Scientist: The target is a DUF1462 family protein from Bacillales, possibly a single domain of it: MKPIELCVYGAEVTCPSCVNLPSSKETYEWLEAAIGRKYPEQPFTITYIDIHSPPENDVFKEFSARVIEEDLFYPVVTVEGTIVGEGNPRLKDVYSELEKYGYKAV

The starting binder is a nanobody, numbered sequentially along its chain: EVQLVESGGGLVQAGGSLRLSCVASGIIFDKVILAWYRQPPGNERDWVATIGRVMTDYADSVKGRFTVSRDNAKNTLYLQMNSLEPEDTATYYCWDYKNKIWGQGTLVTVSS

Co-folded model of the target and the binder:
Amino acid sequence: MKPIELCVYGAEVTCPSCVNLPSSKETYEWLEAAIGRKYPEQPFTITYIDIHSPPENDVFKEFSARVIEEDLFYPVVTVEGTIVGEGNPRLKDVYSELEKYGYKAV
Amino acid sequence: EVQLVESGGGLVQAGGSLRLSCVASGIIFDKVILAWYRQPPGNERDWVATIGRVMTDYADSVKGRFTVSRDNAKNTLYLQMNSLEPEDTATYYCWDYKNKIWGQGTLVTVSS
């Protein structure tokens, strides 16, 4: 099967009341670890994208601009371009989307 | 050099409790993602629990019975195991997701 592409669109937040919330990068690392252990034999890619400095790629640039312009609650997690979570994405929602592509849990 | 050392394993009767420790060195402990795995005799390693800075997750088979925690001042990861069952018998390992390093393991035997 083709590797599914996940993206985590985020930025650093400097907020005193947010110390007990995961950062966008922590969300990315947590998702990478969680998906890897849930679907260990099924390839995927996960990319962290800083919405203020996106890579030179039209898809990443356009979606990063959307996150900013629409004031979406980052981190915004996508699976093949479909938003599966904003802010604090739930693993169940990410897993459900992956399973639509034929991923099977262990 | 990153090093993980597990301890606290032993023989315990079914229904009993045990707390495992994993002491880490050579890492900045407060930001790492660490996990417990276990390998039952003659079987592959199974995931047990994962802890990040603020997040935790558990395998369904241990949810409600096991608790993962960390003490950043001591660079130590803990696994509190309650209501132990014979199927919990395994060598328990800690795992560092970033450095891809296993500890040496600690044996837990649960007798019925």
């Amino acid at each position: 099967m083709k590797p599914i592409e996940l993206c985590v669109y985020g930025a650093e937040v400097t907020c005193p009341s947010c110390v007990n919330l995961p950062s966008s990068k922590e969300t990315y690392e947590w998702l990478e670890a969680a998906i890897g252990r849930k679907y260990p034999e099924q390839p995927f890619t996960i990319t962290y994208i800083d919405i203020h400095s996106p890579p030179e790629n039209d898809v990443f640039k356009e979606f990063s601009a959307r996150v900013i312009e629409e004031d979406l609650f980052y981190p915004v997690v996508t699976v093949e371009g479909t938003i599966v979570g904003e802010g604090n994405p739930r693993l169940k929602d990410v897993y459900s989307e992956l399973e639509k592509y034929g991923y099977k849990a262990v | 050099e990153v090093q993980l050392v597990e301890s606290g394993g032993g023989l315990v009767q079914a229904g009993g409790s045990l707390r495992l420790s994993c002491v880490a060195s050579g890492i900045i402990f407060d930001k790492v993602i660490l996990a417990w795995y276990r390998q039952p005799p003659g079987n592959e390693r199974d995931w047990v629990a994962t802890i990040g800075r603020v997040m935790t997750d558990y395998a369904d088979s241990v949810k409600g019975r096991f608790t993962v925690s960390r003490d950043n001042a001591k660079n130590t990861l803990y696994l509190q195991m309650n209501s132990l069952e014979p199927e919990d018998t395994a060598t328990y390992y800690c795992w560092d997701y970033k450095n891809k390093i296993w500890g040496q393991g600690t044996l837990v035997t649960v007798s019925s």

Where does it sit?

Colleague: Against the target's helical residues Glu26, Glu29, Trp30, Ala33 and Arg37, and a loop containing Val19, Asn20 and Pro22. Ala34, Leu91 and Tyr95, also helical, complete the site. All structures and binding effects here are computed, not measured.

Scientist: The first variant is Ile33→Lys + Gly52→Met + Tyr97→Ile. Ile33 in CDR1 packs on the target's Glu29 and Trp30, Gly52 in CDR2 grazes Trp30, and Tyr97 in CDR3 rests on Ala33. Might it bind more poorly?

Colleague: Yes, poorer binding is expected, and no reliable pose emerges. Lysine may put a charge where nonpolar packing is needed, but the three changes cannot be separated. The starting design remains the incumbent, the best so far.

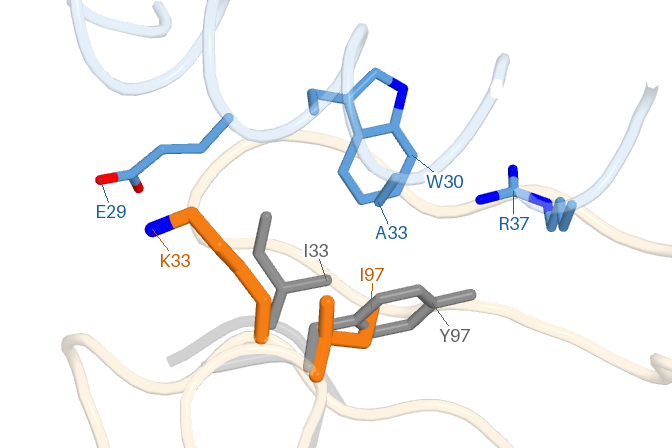
Ile33→Lys and Tyr97→Ile laid onto the earlier pose, with old side chains gray, new ones orange, and target Glu29, Trp30, Ala33 and Arg37 blue. In every panel, a dashed line is a polar contact in that particular model; some don't hold up in repeat predictions, and the text doesn't count them.

Scientist: Arg53 in CDR2 hydrogen-bonds to the target's backbone at Val19 and Leu21, and both packs and forms a salt bridge with Glu26. Is Arg53→Lys affinity-enhancing, affinity-reducing or affinity-neutral?

Colleague: Affinity-reducing, by prediction, with no dependable placement. Lysine keeps the charge, but probably cannot reach the loop and Glu26 together as arginine's broad guanidinium group does.

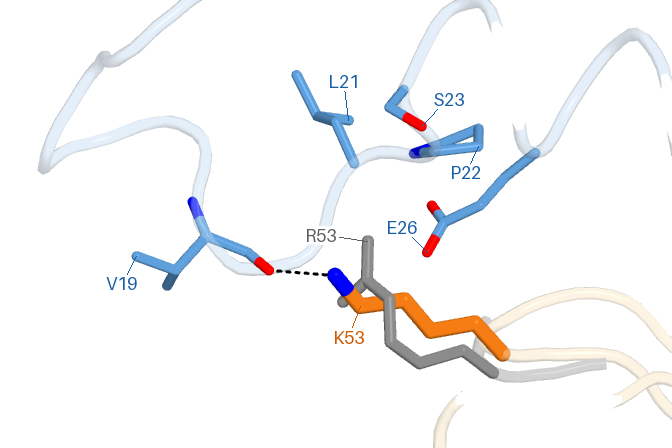
Arg53→Lys beside target Val19, Leu21 and Glu26.

Scientist: Consider Gly52→Trp + Val54→Gln + Asp57→Met, all in CDR2. Gly52 skims the target's Trp30, Val54 touches Asn20 and Pro22, and Asp57 lies on Trp30 while pairing with Arg37. Worth it?

Colleague: Probably not; binding is predicted to fall, and the pose is uncertain. Methionine cannot make the salt bridge, though either of the other changes could also be responsible.

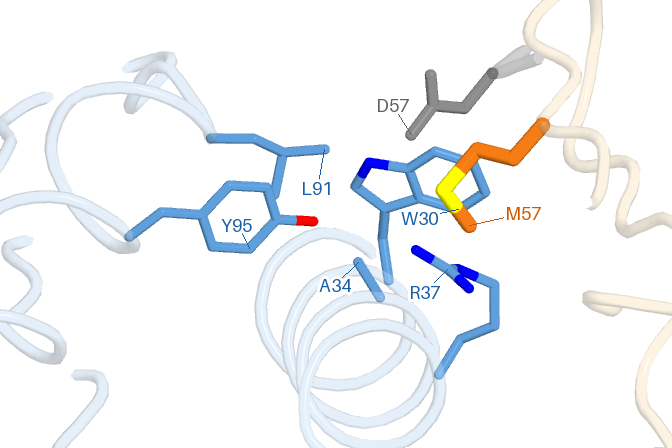
Asp57→Met near target Trp30, Arg37 and Leu91.

Scientist: Next is Phe29→Val + Asp57→Glu + Tyr97→Phe. Phe29 in CDR1 has no steady target contact, Asp57 meets the target's Trp30 and Arg37, and Tyr97 meets Ala33. Gain, loss or neutral?

Colleague: A predicted gain, making this the incumbent. Glu57 keeps the Trp30 packing and Arg37 salt bridge and also reaches Leu91, plausibly through its extra methylene. Phe97 packs on Ala33 and Arg37, Ile33 picks up Ala33, and Val29 stays off the target. No single change can take the credit.

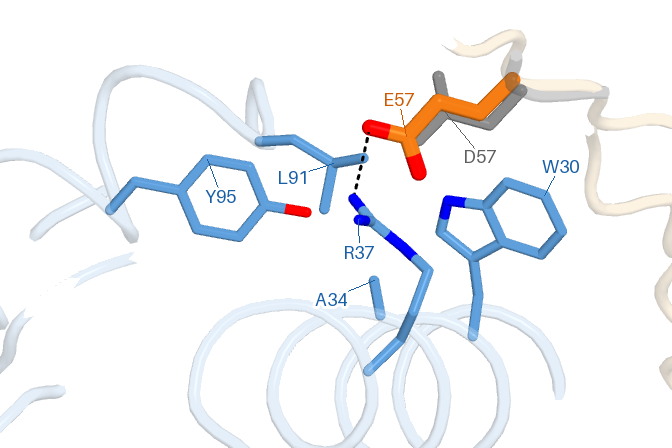
Asp57→Glu among target Trp30, Arg37, Leu91 and Tyr95.

Scientist: Ile33 now touches the target's Glu29, Trp30 and Ala33. In CDR2, Thr50 touches Trp30, and Met55 touches Pro22 and Trp30. Does Ile33→Val + Thr50→Phe + Met55→Tyr undermine what the incumbent does well?

Colleague: Yes, predicted binding falls sharply, with no convincing pose. Two added rings may crowd Trp30 while valine shortens a contact, but their shares are unknown.

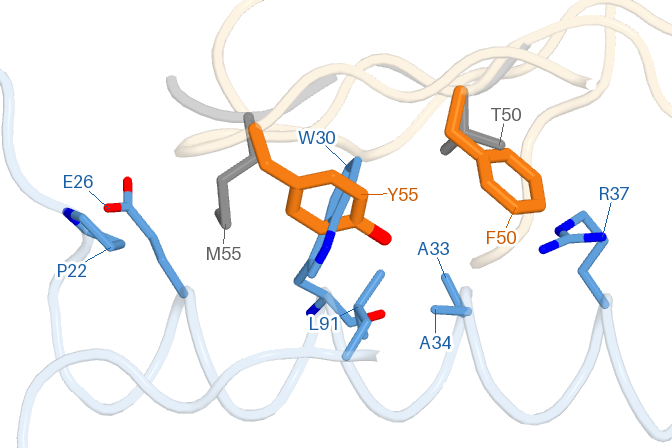
Met55→Tyr and Thr50→Phe laid onto the earlier pose, near target Pro22, Trp30 and Ala33.

Scientist: Take Ile33→Pro alone, at that same contact with the target's Glu29, Trp30 and Ala33. Should we expect poorer binding?

Colleague: Yes, much poorer binding is expected, and the nanobody finds no settled position. Proline lacks isoleucine's reach and a backbone NH, so it may both remove packing and distort the end of CDR1.

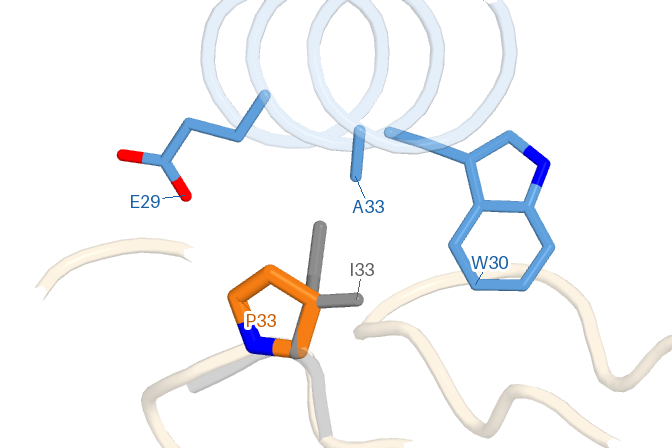
Ile33→Pro laid onto the earlier pose, facing target Glu29, Trp30 and Ala33.

Scientist: How would you categorise Arg53→Ala? The arginine links the target's Val19 and Leu21 backbone to Glu26.

Colleague: Strongly affinity-reducing in the prediction, with no trustworthy pose. A methyl group offers neither hydrogen bonds nor charge. Taken with the lysine variant, this suggests arginine's shape matters as well as its charge.

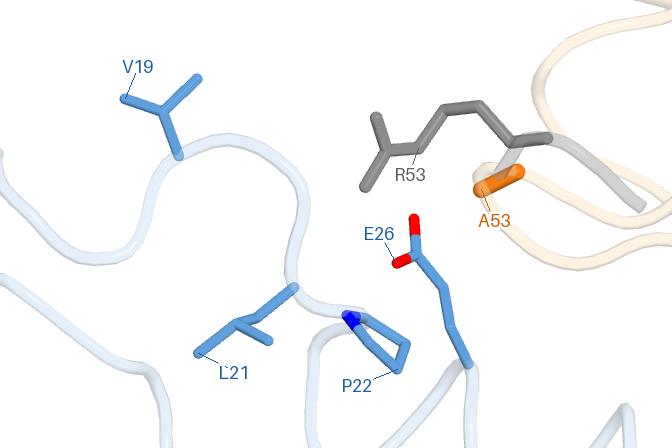
Arg53→Ala beside target Val19, Leu21 and Glu26.

Scientist: I'm thinking about Asn99→Ser in CDR3, where the asparagine makes no lasting target contact. Worth it?

Colleague: Probably, yes. A gain in binding is predicted, and this becomes the incumbent. Ser99 also stays clear of the target, while Phe97 trades the target's Arg37 for Glu32. A small adjustment of CDR3 is possible, but the contacts do not establish the cause.

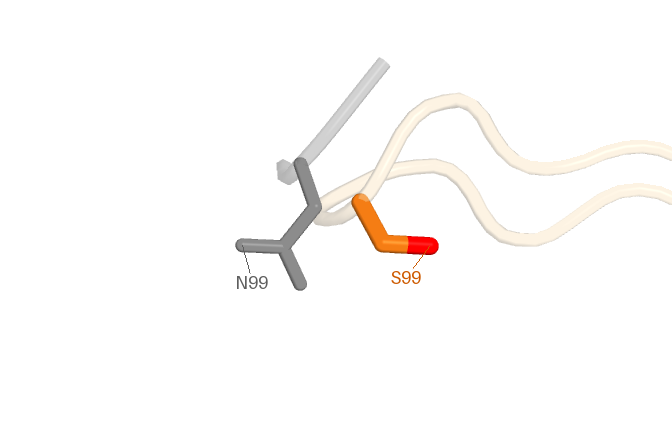
Asn99→Ser, with no target residue close enough to draw.

Scientist: With Ser99 in place, Ile33 still lies against the target's Glu29, Trp30 and Ala33. Label Ile33→Pro in this setting: gain, loss or neutral?

Colleague: A large predicted loss, again without a credible pose. The serine evidently does not offset whatever proline costs in packing or backbone shape.

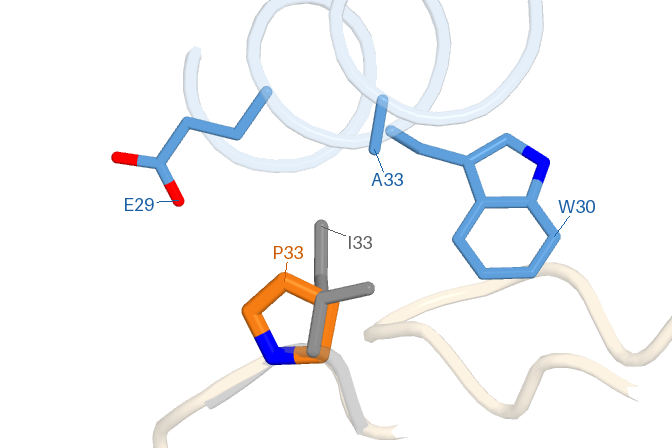
Ile33→Pro overlaid on the earlier pose, by target Glu29, Trp30 and Ala33.

Scientist: Phe97 sits against the target's Glu32 and Ala33. Does Phe97→Tyr, restoring the original residue, undermine the incumbent?

Colleague: Yes, severely, according to the prediction. Tyr97 keeps those contacts, adds Glu29 and hydrogen-bonds to Glu32. Elsewhere, though, Ile33 loses the target's Ala33, Met55 loses a contact with Glu26, and Glu57 loses Leu91. Accommodating the hydroxyl may shift the whole binder, costing more than the hydrogen bond returns.

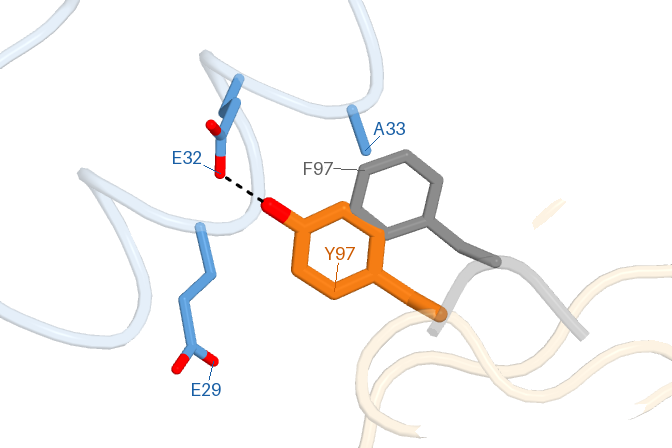
Phe97→Tyr against target Glu29, Glu32 and Ala33.

Scientist: The binder's Val32, in CDR1, has no consistent contact with the target. Might Val32→Thr bind more poorly?

Colleague: No; binding should be similar. Threonine is about the same size and likewise stays off the target, which probably explains the tolerance. The incumbent keeps valine.

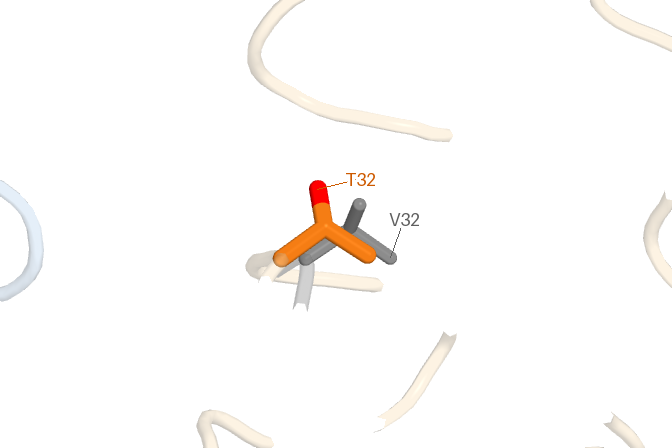
Val32→Thr, with no target residue within drawing range.

Scientist: Categorise Phe97→Gly, which removes the ring lying on the target's Glu32 and Ala33.

Colleague: Predicted to be heavily affinity-reducing. Gly97 holds no steady contact, and although the binder's Trp95 now meets the target's Ala33, the same Ile33, Met55 and Glu57 contacts disappear as with tyrosine. The phenyl ring seems to help seat the rest of the interface.

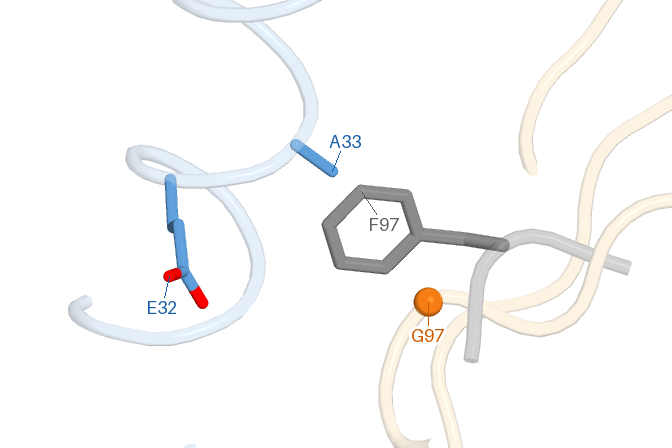
Phe97→Gly near target Glu32 and Ala33.

Scientist: What about Gly52→Trp by itself? The glycine only brushes the target's Trp30. Is it worthwhile?

Colleague: Probably not; binding is predicted to drop steeply. Trp52 packs on the target's Glu26 and Trp30 and hydrogen-bonds to the Glu26 backbone. Meanwhile Ile33 loses Trp30, Arg53 loses its bond to Leu21, and Val54 loses Asn20. The indole may displace its neighbours without fitting well enough to compensate.

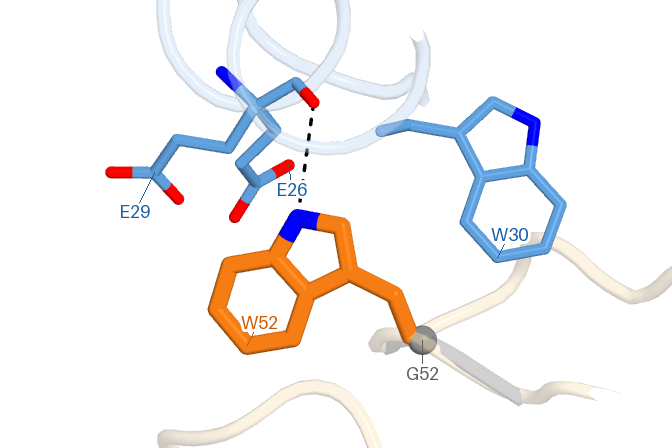
Gly52→Trp beside target Glu26, Glu29 and Trp30.

Scientist: Now Ile33→Val + Ile51→Leu + Glu57→Thr. Ile33 covers the target's Glu29, Trp30 and Ala33, and Ile51 in CDR2 hardly reaches Trp30. Glu57 packs on Trp30, Leu91 and Tyr95, pairs with Arg37 and hydrogen-bonds to Tyr95. Gain, loss or neutral?

Colleague: A major loss is predicted, and the pose is unresolved. Threonine has neither glutamate's charge nor its length, making it a plausible cause, but it is not isolated here.

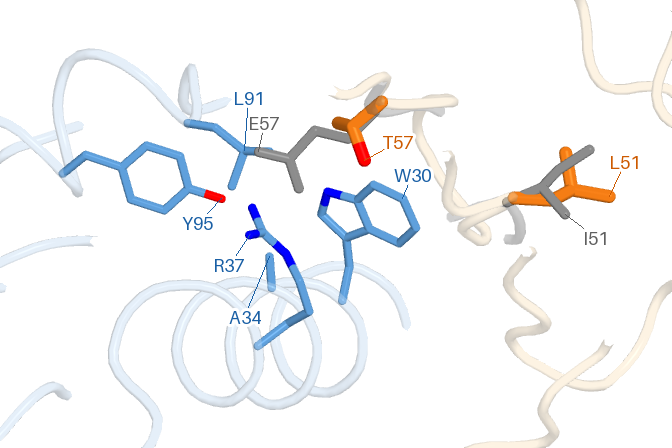
Glu57→Thr and Ile51→Leu laid onto the earlier pose, near target Trp30, Arg37, Leu91 and Tyr95.

Scientist: Does Gly52→Phe undermine the incumbent? Again the glycine has only a glancing contact with the target's Trp30.

Colleague: No, it is predicted to build on it, and becomes the new incumbent. Phe52 packs on the target's Glu26 and Trp30. Ile33 gives up Trp30, Arg53 its Leu21 bond and Val54 its Asn20 contact, just as with tryptophan, so those losses cannot explain the opposite outcomes. Perhaps the smaller ring fills the space with less strain.

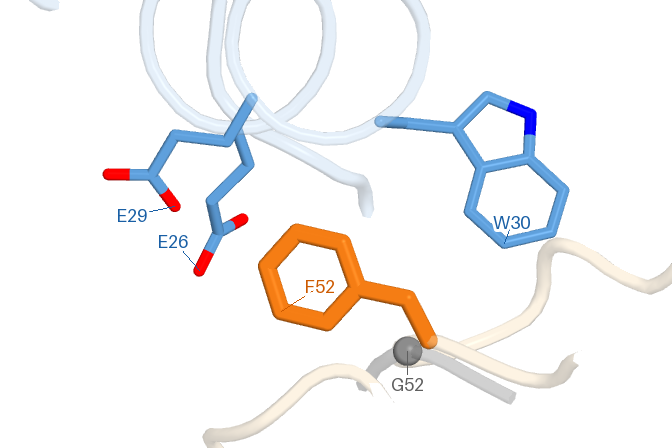
Gly52→Phe beside target Glu26, Glu29 and Trp30.

Scientist: With Phe52 carried forward, the binder's Val32 still makes no stable contact. Might Val32→Thr weaken binding now?

Colleague: No; predicted binding is again about the same. Thr32 remains out of contact, so its hydroxyl apparently matters little to the interface. Valine stays.

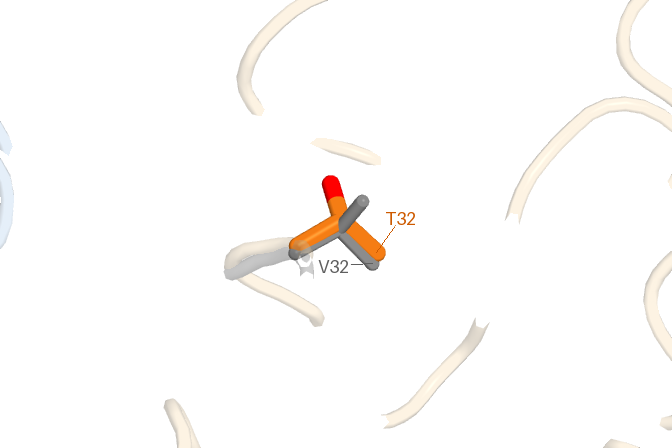
Val32→Thr, with no target residue near enough to show.

Scientist: In this incumbent, Phe97 rests on the target's Ala33. Which category does Phe97→Gln fall into?

Colleague: Affinity-reducing, by a wide predicted margin. Gln97 scarcely reaches the target's Ala33, and Ile33 loses its contact there too. A flexible polar amide is probably a poor cover for alanine's methyl group.

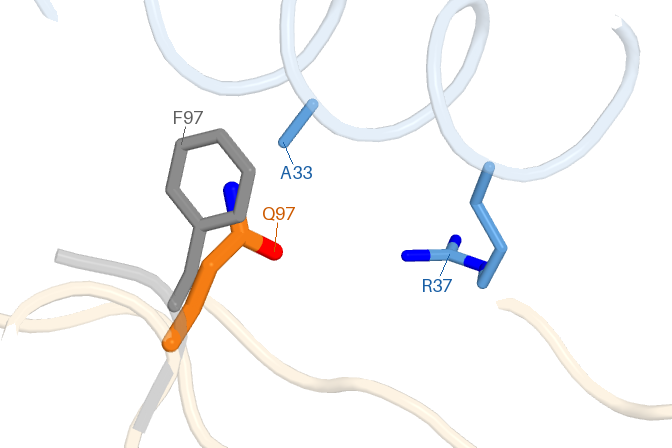
Phe97→Gln near target Ala33 and Arg37.

Scientist: Met55 lies across the target's Pro22 and Trp30. Is Met55→Thr worth making?

Colleague: Probably not; far weaker binding is predicted, with no well-defined pose. Short, branched threonine is unlikely to span the two rings as methionine's long, flexible, nonpolar chain does.

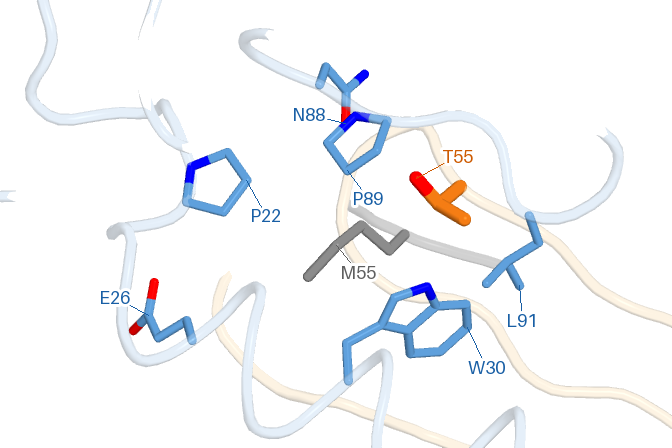
Met55→Thr near target Pro22, Trp30 and Leu91.

Scientist: Label Phe97→Leu, again at the contact with the target's Ala33: gain, loss or neutral?

Colleague: A large loss in predicted binding, and no secure placement. Leucine is hydrophobic, so that property alone seems insufficient. Alongside tyrosine, glycine and glutamine, it points to a preference for a flat ring without a polar tip.

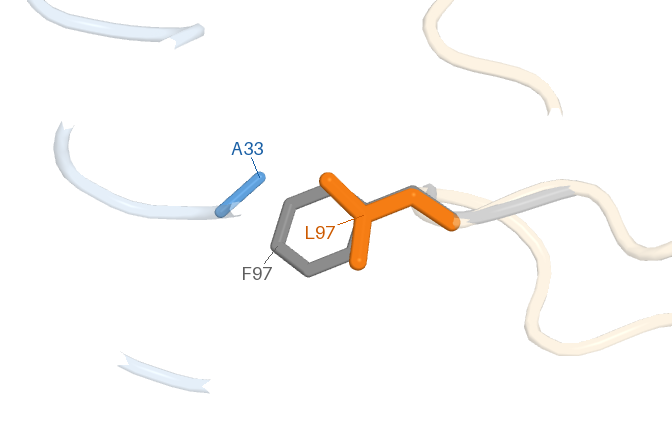
Phe97→Leu laid onto the earlier pose, by target Ala33.

Scientist: Which design comes out best overall?

Colleague: The one carrying Phe29→Val + Gly52→Phe + Asp57→Glu + Tyr97→Phe + Asn99→Ser. It is predicted to bind far better than the start, though confidence in its modelled interface is only moderate.

Its sequence is: EVQLVESGGGLVQAGGSLRLSCVASGIIVDKVILAWYRQPPGNERDWVATIFRVMTEYADSVKGRFTVSRDNAKNTLYLQMNSLEPEDTATYYCWDFKSKIWGQGTLVTVSS

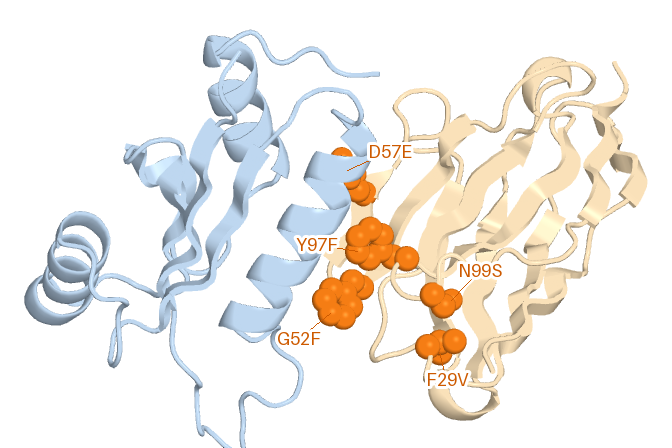
The whole final complex, with the target pale blue, the binder pale orange, and side chains that differ from the start as orange spheres.

Scientist: So what does this target want from a binder?

Colleague: The predictions favor close packing around the target's Trp30, flanked by charged anchors, mostly supplied by CDR2. Thr50, Phe52 and Met55 meet that tryptophan, while Val54 and Met55 cover Pro22. Position 52 does best with phenylalanine among the residues tried, and 55 seems to need a long nonpolar chain.

On one flank, the predictions favor arginine at 53, for the target's Glu26 and Val19 backbone. On the other, glutamate at 57 pairs with Arg37 and reaches Leu91 and Tyr95, with framework Trp47 also packing on Arg37. Position 57 was only ever changed alongside others, so that preference is less certain. Over the target's Ala33, the favored cover is isoleucine at 33 and phenylalanine at 97. Away from the interface, serine beats asparagine at 99, and 32 accepts valine or threonine.

The predictions argue against proline at 33, tryptophan at 52, lysine or alanine at 53, threonine at 55, and every replacement tried for Phe97. They also caution against judging a change by a new hydrogen bond: Tyr97 and Trp52 each add one, yet both are expected to bind far more weakly than phenylalanine in the same place.